Client: The target is a sensor histidine kinase from Brevibacillus, possibly just one domain of it. Its site combines helices, strands and loops.

Target sequence: MHNAACLLGKLNQANERKIELKIDPDSNFRDIPAAIDRAQLIVILGNLLDNAMDAVLSPGAFAQEVTIFLLDMDEVLLIEVEDRGPGISRENAERVFELGFSTKAKPNHGYGLHLVQQAVAELHGNITHTGNPSGGTIFTVTLPKRSSHVADMKEREQR

Starting minibinder: RRRRRRDIEKLIFFIKLFLPILFPDEELAEEVFETILEELETFGDDVDADDVISAAESVVARFQ

The two are predicted to dock like this:
């Protein structure tokens, strides 16, 4: 209920808000290694989707479109979320991950990208963002498929 | 019309990609997906995005 409802709820929100959700047809997430915590994947995907949906409904958005690309590479799981929102100014580029940062003056805004950064860090991954050539923003997350054993490494060293 | 069919197919593909995240057991994830497809057949040729999402939410909830 909890985790499943979160992701499927995002699909419902996009549909209700008339946002075109697109998925790159080359996407492949079939063989997610057990080492990658699925709860953290849900946090990453859910909050990146929230951010993208908010962006495309903002003033100055180029289109109400969000595109997801998921790729299972040999050593890395890649997640890209593109939006056609207004983009991120150079002034705000380093602040988008700060707890409580939001260009919208609403309670409870500004936590999502911080939560993504924390989840990515726990999976020993990387998150970046760049301008979308078509207008908007692209967030890119890379997760190593073998770094999830940090806790196991600590336990083995202690024994 | 053509755009609508393409949008529905993309949404079903999106749900298929999410199921392994929600259900790590591959056999269970496949059963959930097949059940979603079976429910969508009851809507006939006039399936829309609301129908797809509603069916997905309903079926996923039953398996969790």
């Amino acid at each position: 209920m909890h985790n499943a409802a979160c992701l499927l709820g995002k699909l419902n929100q996009a549909n209700e808000r008339k946002i075109e959700l697109k998925i790159d047809p080359d996407s492949n997430f079939r063989d997610i290694p057990a080492a990658i915590d699925r709860a953290q994947l849900i946090v990453i995907l859910g909050n990146l989707l929230d951010n993208a949906m908010d962006a495309v409904l903002s003033p100055g958005a180029f289109a109400q479109e969000v595109t997801i690309f998921l790729l299972d590479m040999d050593e890395v799981l890649l997640i890209e979320v593109e939006d056609r929102g207004p983009g991120i100014s150079r002034e705000n580029a380093e602040r988008v991950f700060e707890l409580g940062f939001s260009t919208k003056a609403k309670p409870n805004h500004g936590y999502g990208l911080h939560l993504v950064q924390q989840a990515v860090a726990e999976l020993h991954g990387n998150i970046t963002h760049t301008g979308n050539p078509s207008g908007g923003t692209i967030f890119t997350v890379t997760l190593p498929k073998r770094s999830s054993h940090v806790a196991d490494m600590k336990e083995r060293e202690q024994r | 019309r053509r755009r609508r069919r393409r949008d529905i197919e993309k949404l079903i593909f999106f749900i298929k990609l999410f199921l392994p995240i929600l259900f790590p057991d591959e056999e269970l994830a496949e059963e959930v997906f097949e059940t979603i497809l079976e429910e969508l057949e009851t809507f006939g040729d006039d399936v829309d995005a609301d129908d797809v999402i509603s069916a997905a939410e309903s079926v996923v909830a039953r398996f969790q």

Consultant: The binder's first helix lies across target Leu7, Leu11, Ile23 and Phe29, while its third meets target Leu8, Asn12 and Asn15. Every structure and outcome here is computed, not measured. Each mutant is built from, and compared with, the incumbent, the best design so far.

Client: Could arginine in place of Lys10, with valine in place of Phe14, cost the binder some grip?

Consultant: No, the predicted grip tightens, and both first-helix mutations are kept. Lys10 only grazes target Ile23, whereas arginine forms a salt bridge with target Glu20 and rests against Lys22. Valine retains target Leu11 and Ile23 but gives up Ile68. The charge pair plausibly helps, though neither mutation is tested alone.

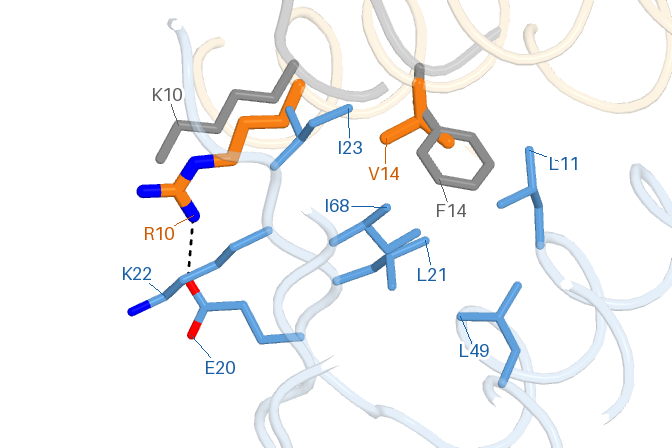
Arginine in place of Lys10 and valine in place of Phe14 near target Glu20 and Ile23, with old side chains gray, new ones orange and target residues blue. In every panel, a dashed line is a polar contact in that particular model; some don't hold up in repeat predictions, and the text doesn't count them.

Client: What does phenylalanine in place of Glu57 do to binding?

Consultant: Nothing notable; predicted binding holds steady, and the incumbent stays. Either side chain reaches target Leu8 from the third helix, so extra hydrophobic surface seems unnecessary here.

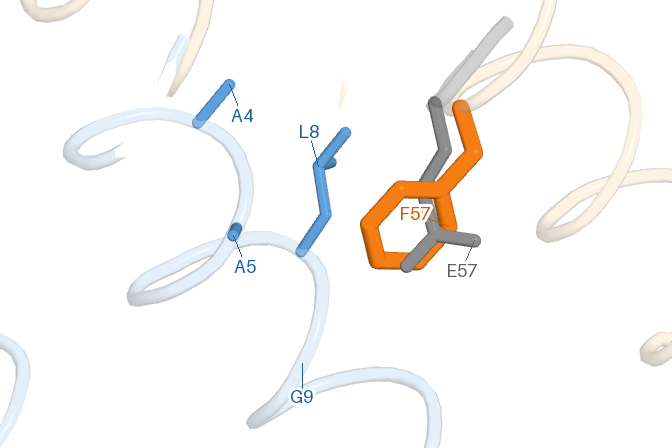
Phenylalanine in place of Glu57, near target Leu8.

Client: Assess whether glutamate in place of Lys16, with proline in place of Glu26, damages binding.

Consultant: It doesn't; modelled binding improves, and both carry forward. Position 16 has no lasting target contact either way, and proline in the second helix removes a salt bridge to target Arg30. The contacts don't explain this gain.

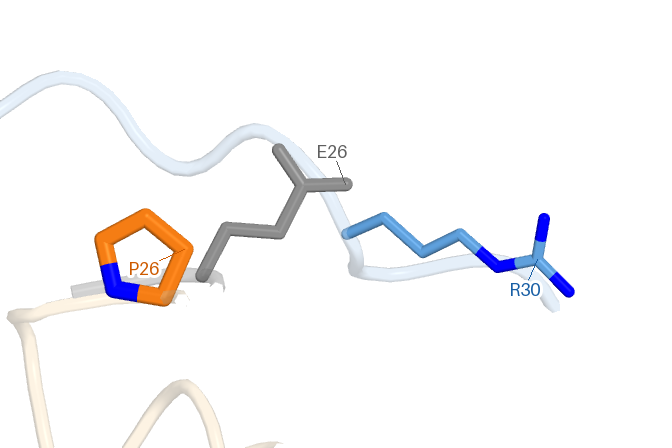
Proline in place of Glu26, with target Arg30.

Client: Will arginine in place of Ile15 let the binder engage more strongly?

Consultant: No, less strongly in the prediction. Isoleucine in the first helix lies against target Leu11; arginine ends up near the similarly positive target Arg30. The binder shifts and loses its salt bridge to target Glu20, suggesting that charge suits this spot poorly.

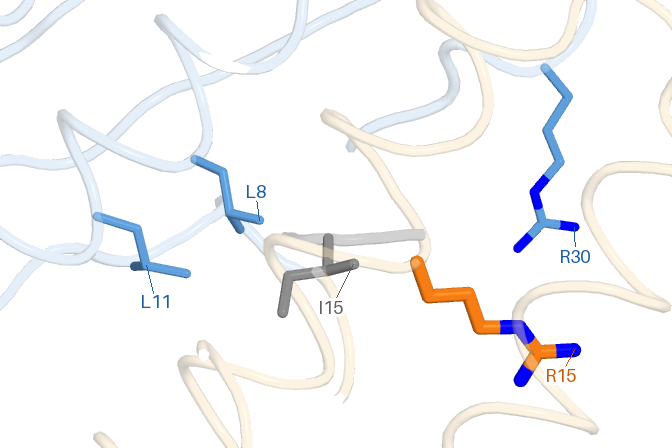
Arginine in place of Ile15, with target Leu11 and Arg30.

Client: Could tyrosine in place of Ile15, with threonine in place of Ala49, loosen the grip?

Consultant: Yes, the predicted grip loosens greatly. In the incumbent, Ile15 meets target Leu11 and third-helix Ala49 brushes target Asn15. The mutant has no reliable placement, so neither mutation can be singled out.

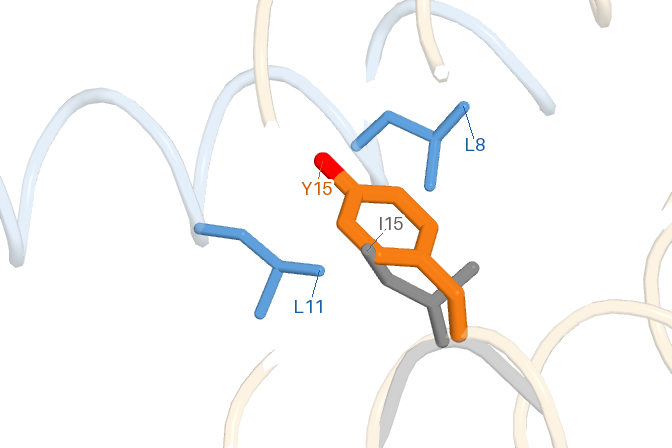
Tyrosine in place of Ile15, with target Leu8 and Leu11.

Client: What does methionine in place of Ile53 do?

Consultant: It weakens predicted binding. This third-helix position keeps target Leu11 and Asn12 but loses Asn15, and binder Ile15 comes away from target Leu11. Compact, branched isoleucine may fit better than a longer side chain.

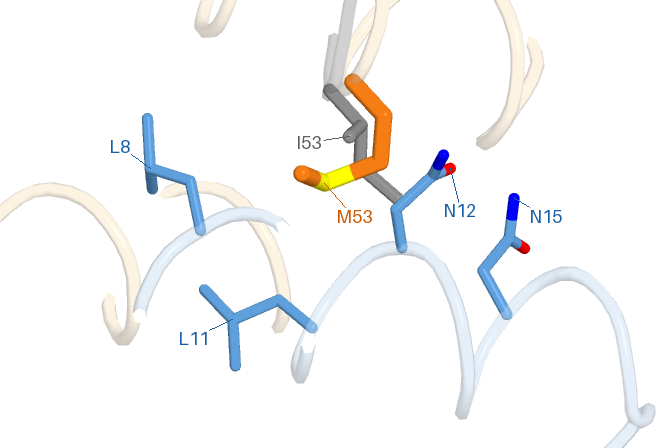
Methionine in place of Ile53, with target Leu11, Asn12 and Asn15.

Client: Assess whether phenylalanine in place of Ile15, with valine in place of Ile53, damages binding.

Consultant: It does; computed binding suffers badly. Both isoleucines touch target Leu11, so enlarging one while shrinking the other may spoil a shared fit, but the new contacts are uncertain.

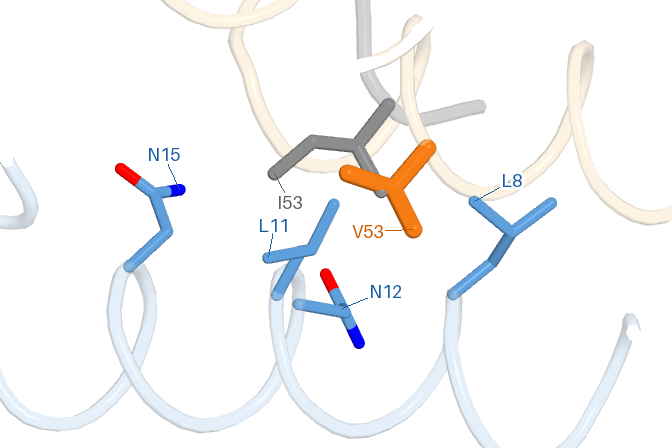
Valine in place of Ile53, with target Leu11, Asn12 and Asn15.

Client: Will methionine in place of Ile15, with aspartate in place of Ile21, strengthen engagement?

Consultant: No, it is expected to be far weaker, and no dependable arrangement emerges. Ile21 normally nestles among target Leu7, Phe29, Leu41 and Ile42. Burying a charge there is probably costly, though methionine may also disturb the contact with target Leu11.

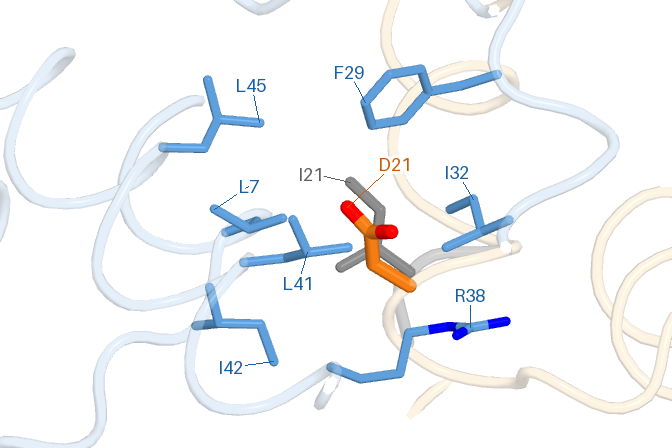
Aspartate in place of Ile21, overlaid on the incumbent's pose, with target Leu7, Leu41 and Ile42.

Client: Could isoleucine in place of binder Leu11, with methionine in place of Ile15, cost some grip?

Consultant: Yes, a great deal of predicted grip. Binder Leu11 skims target Leu11, while Ile15 sits against it. The mutant cannot be placed with confidence, suggesting that hydrophobicity alone isn't enough for this pair.

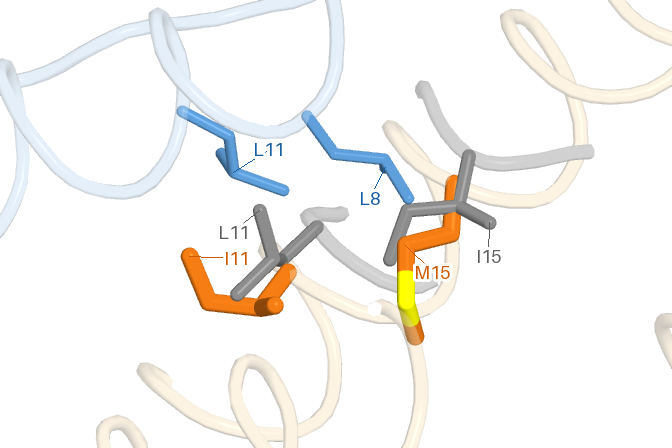
Isoleucine in place of Leu11 and methionine in place of Ile15, with target Leu8 and Leu11.

Client: What does glutamate in place of Phe13 do?

Consultant: Little changes in predicted binding, so the incumbent stays. The first-helix ring covers target Ile23 and Pro25, whereas glutamate hardly reaches Ile23. Those ring contacts appear dispensable.

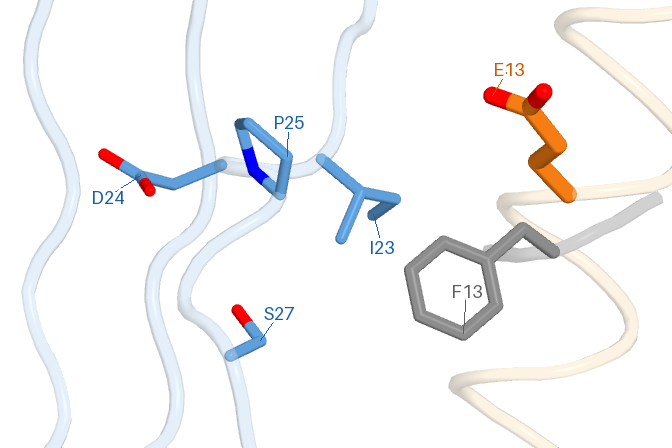
Glutamate in place of Phe13, with target Ile23 and Pro25.

Client: Assess whether tyrosine in place of Phe18, with phenylalanine in place of Ile21, damages binding.

Consultant: It does, severely, by prediction. Phe18 sits among target Leu7, Leu11, Leu45 and Leu70, next to the patch holding binder Ile21. An added hydroxyl or extra bulk could disrupt this area, but the mutant's placement is too uncertain to tell.

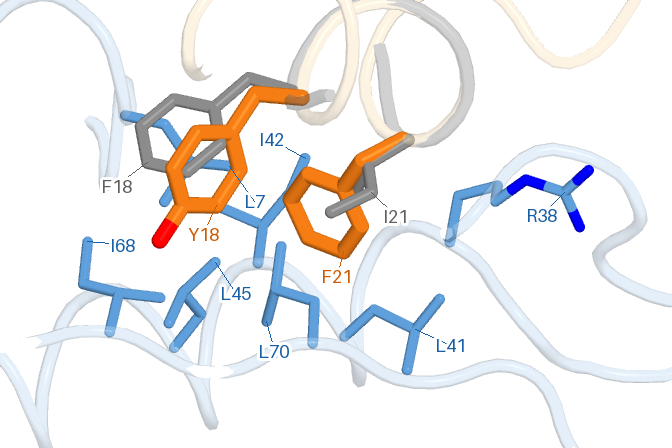
Tyrosine in place of Phe18 and phenylalanine in place of Ile21, overlaid on the incumbent's pose, with target Leu7, Ile42 and Leu45.

Client: Will lysine in place of Pro20 let the binder engage more strongly?

Consultant: Yes, more strongly in the model, and this becomes the incumbent. Proline makes a backbone hydrogen bond to target Arg38; lysine lies along target Phe29. Binder Phe13 also trades target Pro25 for Phe29. Lysine's long carbon chain may suit that ring, and removing proline may steady the first helix.

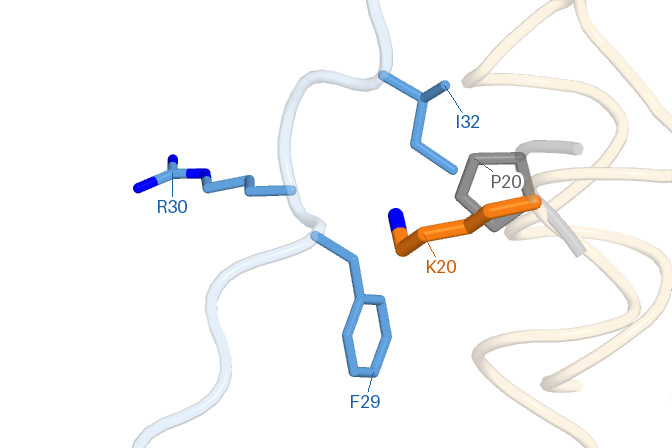
Lysine in place of Pro20, near target Phe29.

Client: Could asparagine in place of binder Leu11, with phenylalanine in place of Leu17, cost some grip?

Consultant: No, the predicted grip stays as before, and neither is kept. Asparagine has only light contact with target Leu11 and Asn15. Phe17 adds target Leu70 to leucine's contacts, but binder Phe18 loses target Leu11 and Leu45, so gains and losses may cancel.

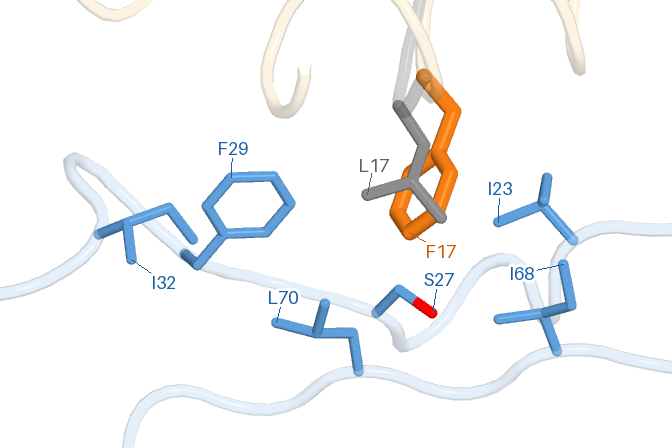
Phenylalanine in place of Leu17, with target Ile23, Phe29, Ile68 and Leu70.

Client: What does histidine in place of Arg10 do, alongside phenylalanine in place of binder Leu11?

Consultant: Computed binding holds level, and the incumbent remains. Histidine keeps target Lys22 but loses the Glu20 salt bridge. Phenylalanine reaches target Asn15 as well as Leu11, perhaps compensating.

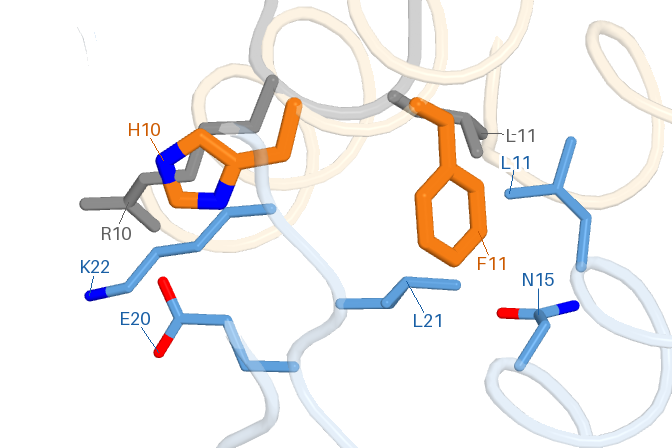
Histidine in place of Arg10 and phenylalanine in place of Leu11, with target Asn15, Glu20 and Lys22.

Client: Assess whether glutamate in place of Phe18 damages binding.

Consultant: It does; predicted binding suffers heavily. The ring contacts target Leu7, Leu11, Leu45, Leu49 and Ile68. Of these, glutamate keeps only Leu7, hydrogen bonding to the target backbone at Ala5, Cys6 and Leu8 as the binder shifts. Those bonds apparently cannot replace a filled hydrophobic pocket.

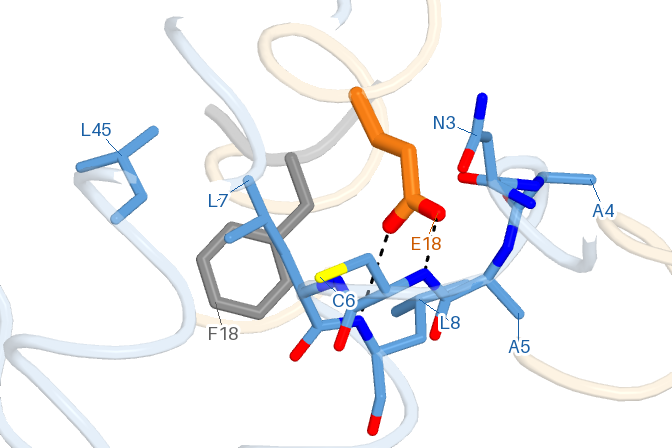
Glutamate in place of Phe18, with target Ala5, Cys6, Leu7 and Leu8.

Client: Will tyrosine in place of Phe18, by itself, strengthen engagement?

Consultant: No, modelled engagement is far weaker. Tyrosine meets target Leu7 and Leu8, abandoning the rest of the pocket. Even one hydroxyl seems too polar or too bulky there.

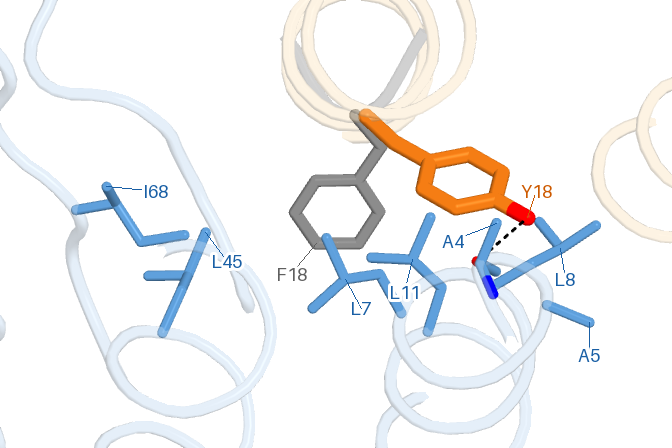
Tyrosine in place of Phe18, with target Leu7, Leu8 and Leu45.

Client: Could phenylalanine in place of Ile15, with valine in place of Ile21, loosen the grip?

Consultant: Yes, the predicted grip loosens sharply. Phe15 touches target Leu8 as well as Leu11, while the shorter Val21 loses target Ile42. Crowding at one position or underfilling at the other could be responsible.

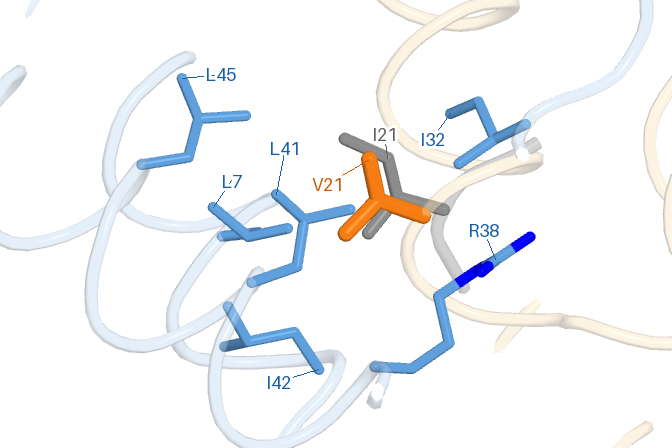
Valine in place of Ile21, with target Leu7, Leu41 and Ile42.

Client: What does phenylalanine in place of Ile53 do?

Consultant: It greatly weakens predicted binding. The ring retains target Asn12 but loses Leu11 and Asn15. As with methionine, a replacement that extends farther appears to fit less well.

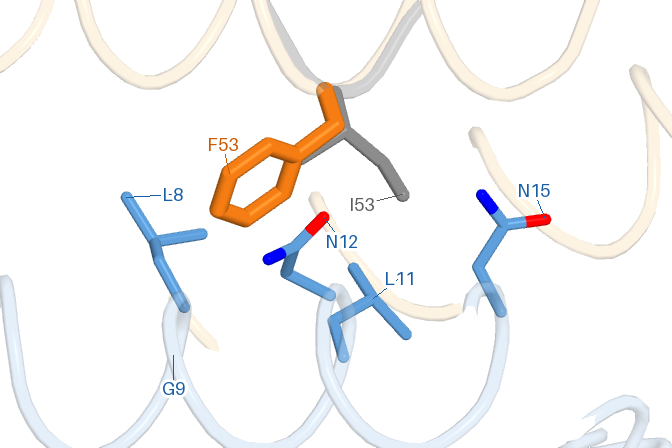
Phenylalanine in place of Ile53, with target Leu11, Asn12 and Asn15.

Client: Assess whether glutamate in place of Phe13 damages binding now that the binder carries Lys20.

Consultant: It doesn't; predicted binding improves, and the mutation is kept. Glutamate holds target Ile23 and gives up the ring's contact with Phe29, which doesn't explain a gain. The same mutation is neutral alongside binder Pro20, so its value seems to depend on context.

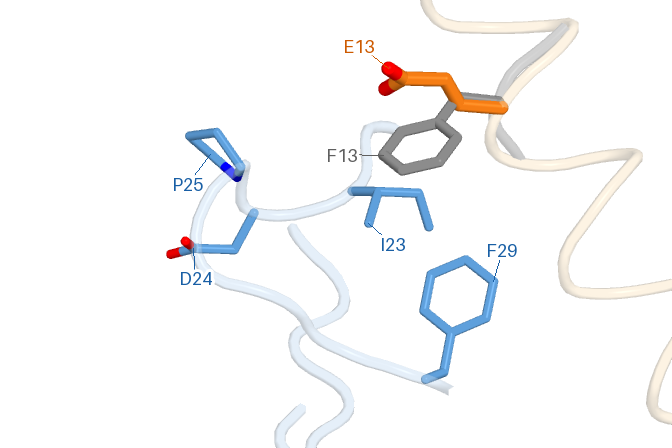
Glutamate in place of Phe13, with target Ile23 and Phe29.

Client: Which design is best overall?

Consultant: That last mutant, predicted to bind far better than the start, with a confidently modelled interface. It carries Arg10, Glu13, Val14, Glu16, Lys20 and Pro26.

Final sequence: RRRRRRDIERLIEVIELFLKILFPDPELAEEVFETILEELETFGDDVDADDVISAAESVVARFQ

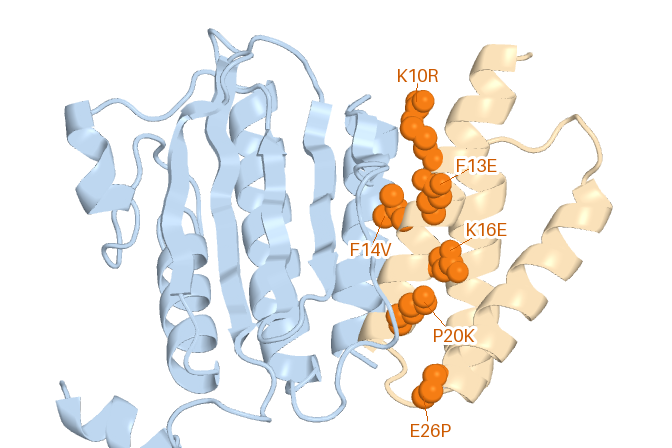
The final complex, with the target pale blue, the binder pale orange and side chains that differ from the start as orange spheres.

Client: What does this target want from a binder?

Consultant: The predictions favor a closely fitted hydrophobic center: Phe18 in the target's leucine-rich pocket, Ile15 against target Leu11, and Ile53 spanning target Leu11, Asn12 and Asn15. Ile21 beside target Leu41 and Ile42 probably belongs too, although it is never changed alone.

Around that center, they favor lysine at 20 along target Phe29 and, with it, glutamate at 13. Arg10, facing target Glu20, and the small Val14 are supported only as a pair, as are Glu16 and Pro26. Mutants adding rings at binder positions 11, 17 or 57 bring no predicted gain. The changes to avoid are charge or a hydroxyl at 18, longer or bulkier side chains at 53, arginine at 15 and, less certainly, any other departure from isoleucine at 15 or 21.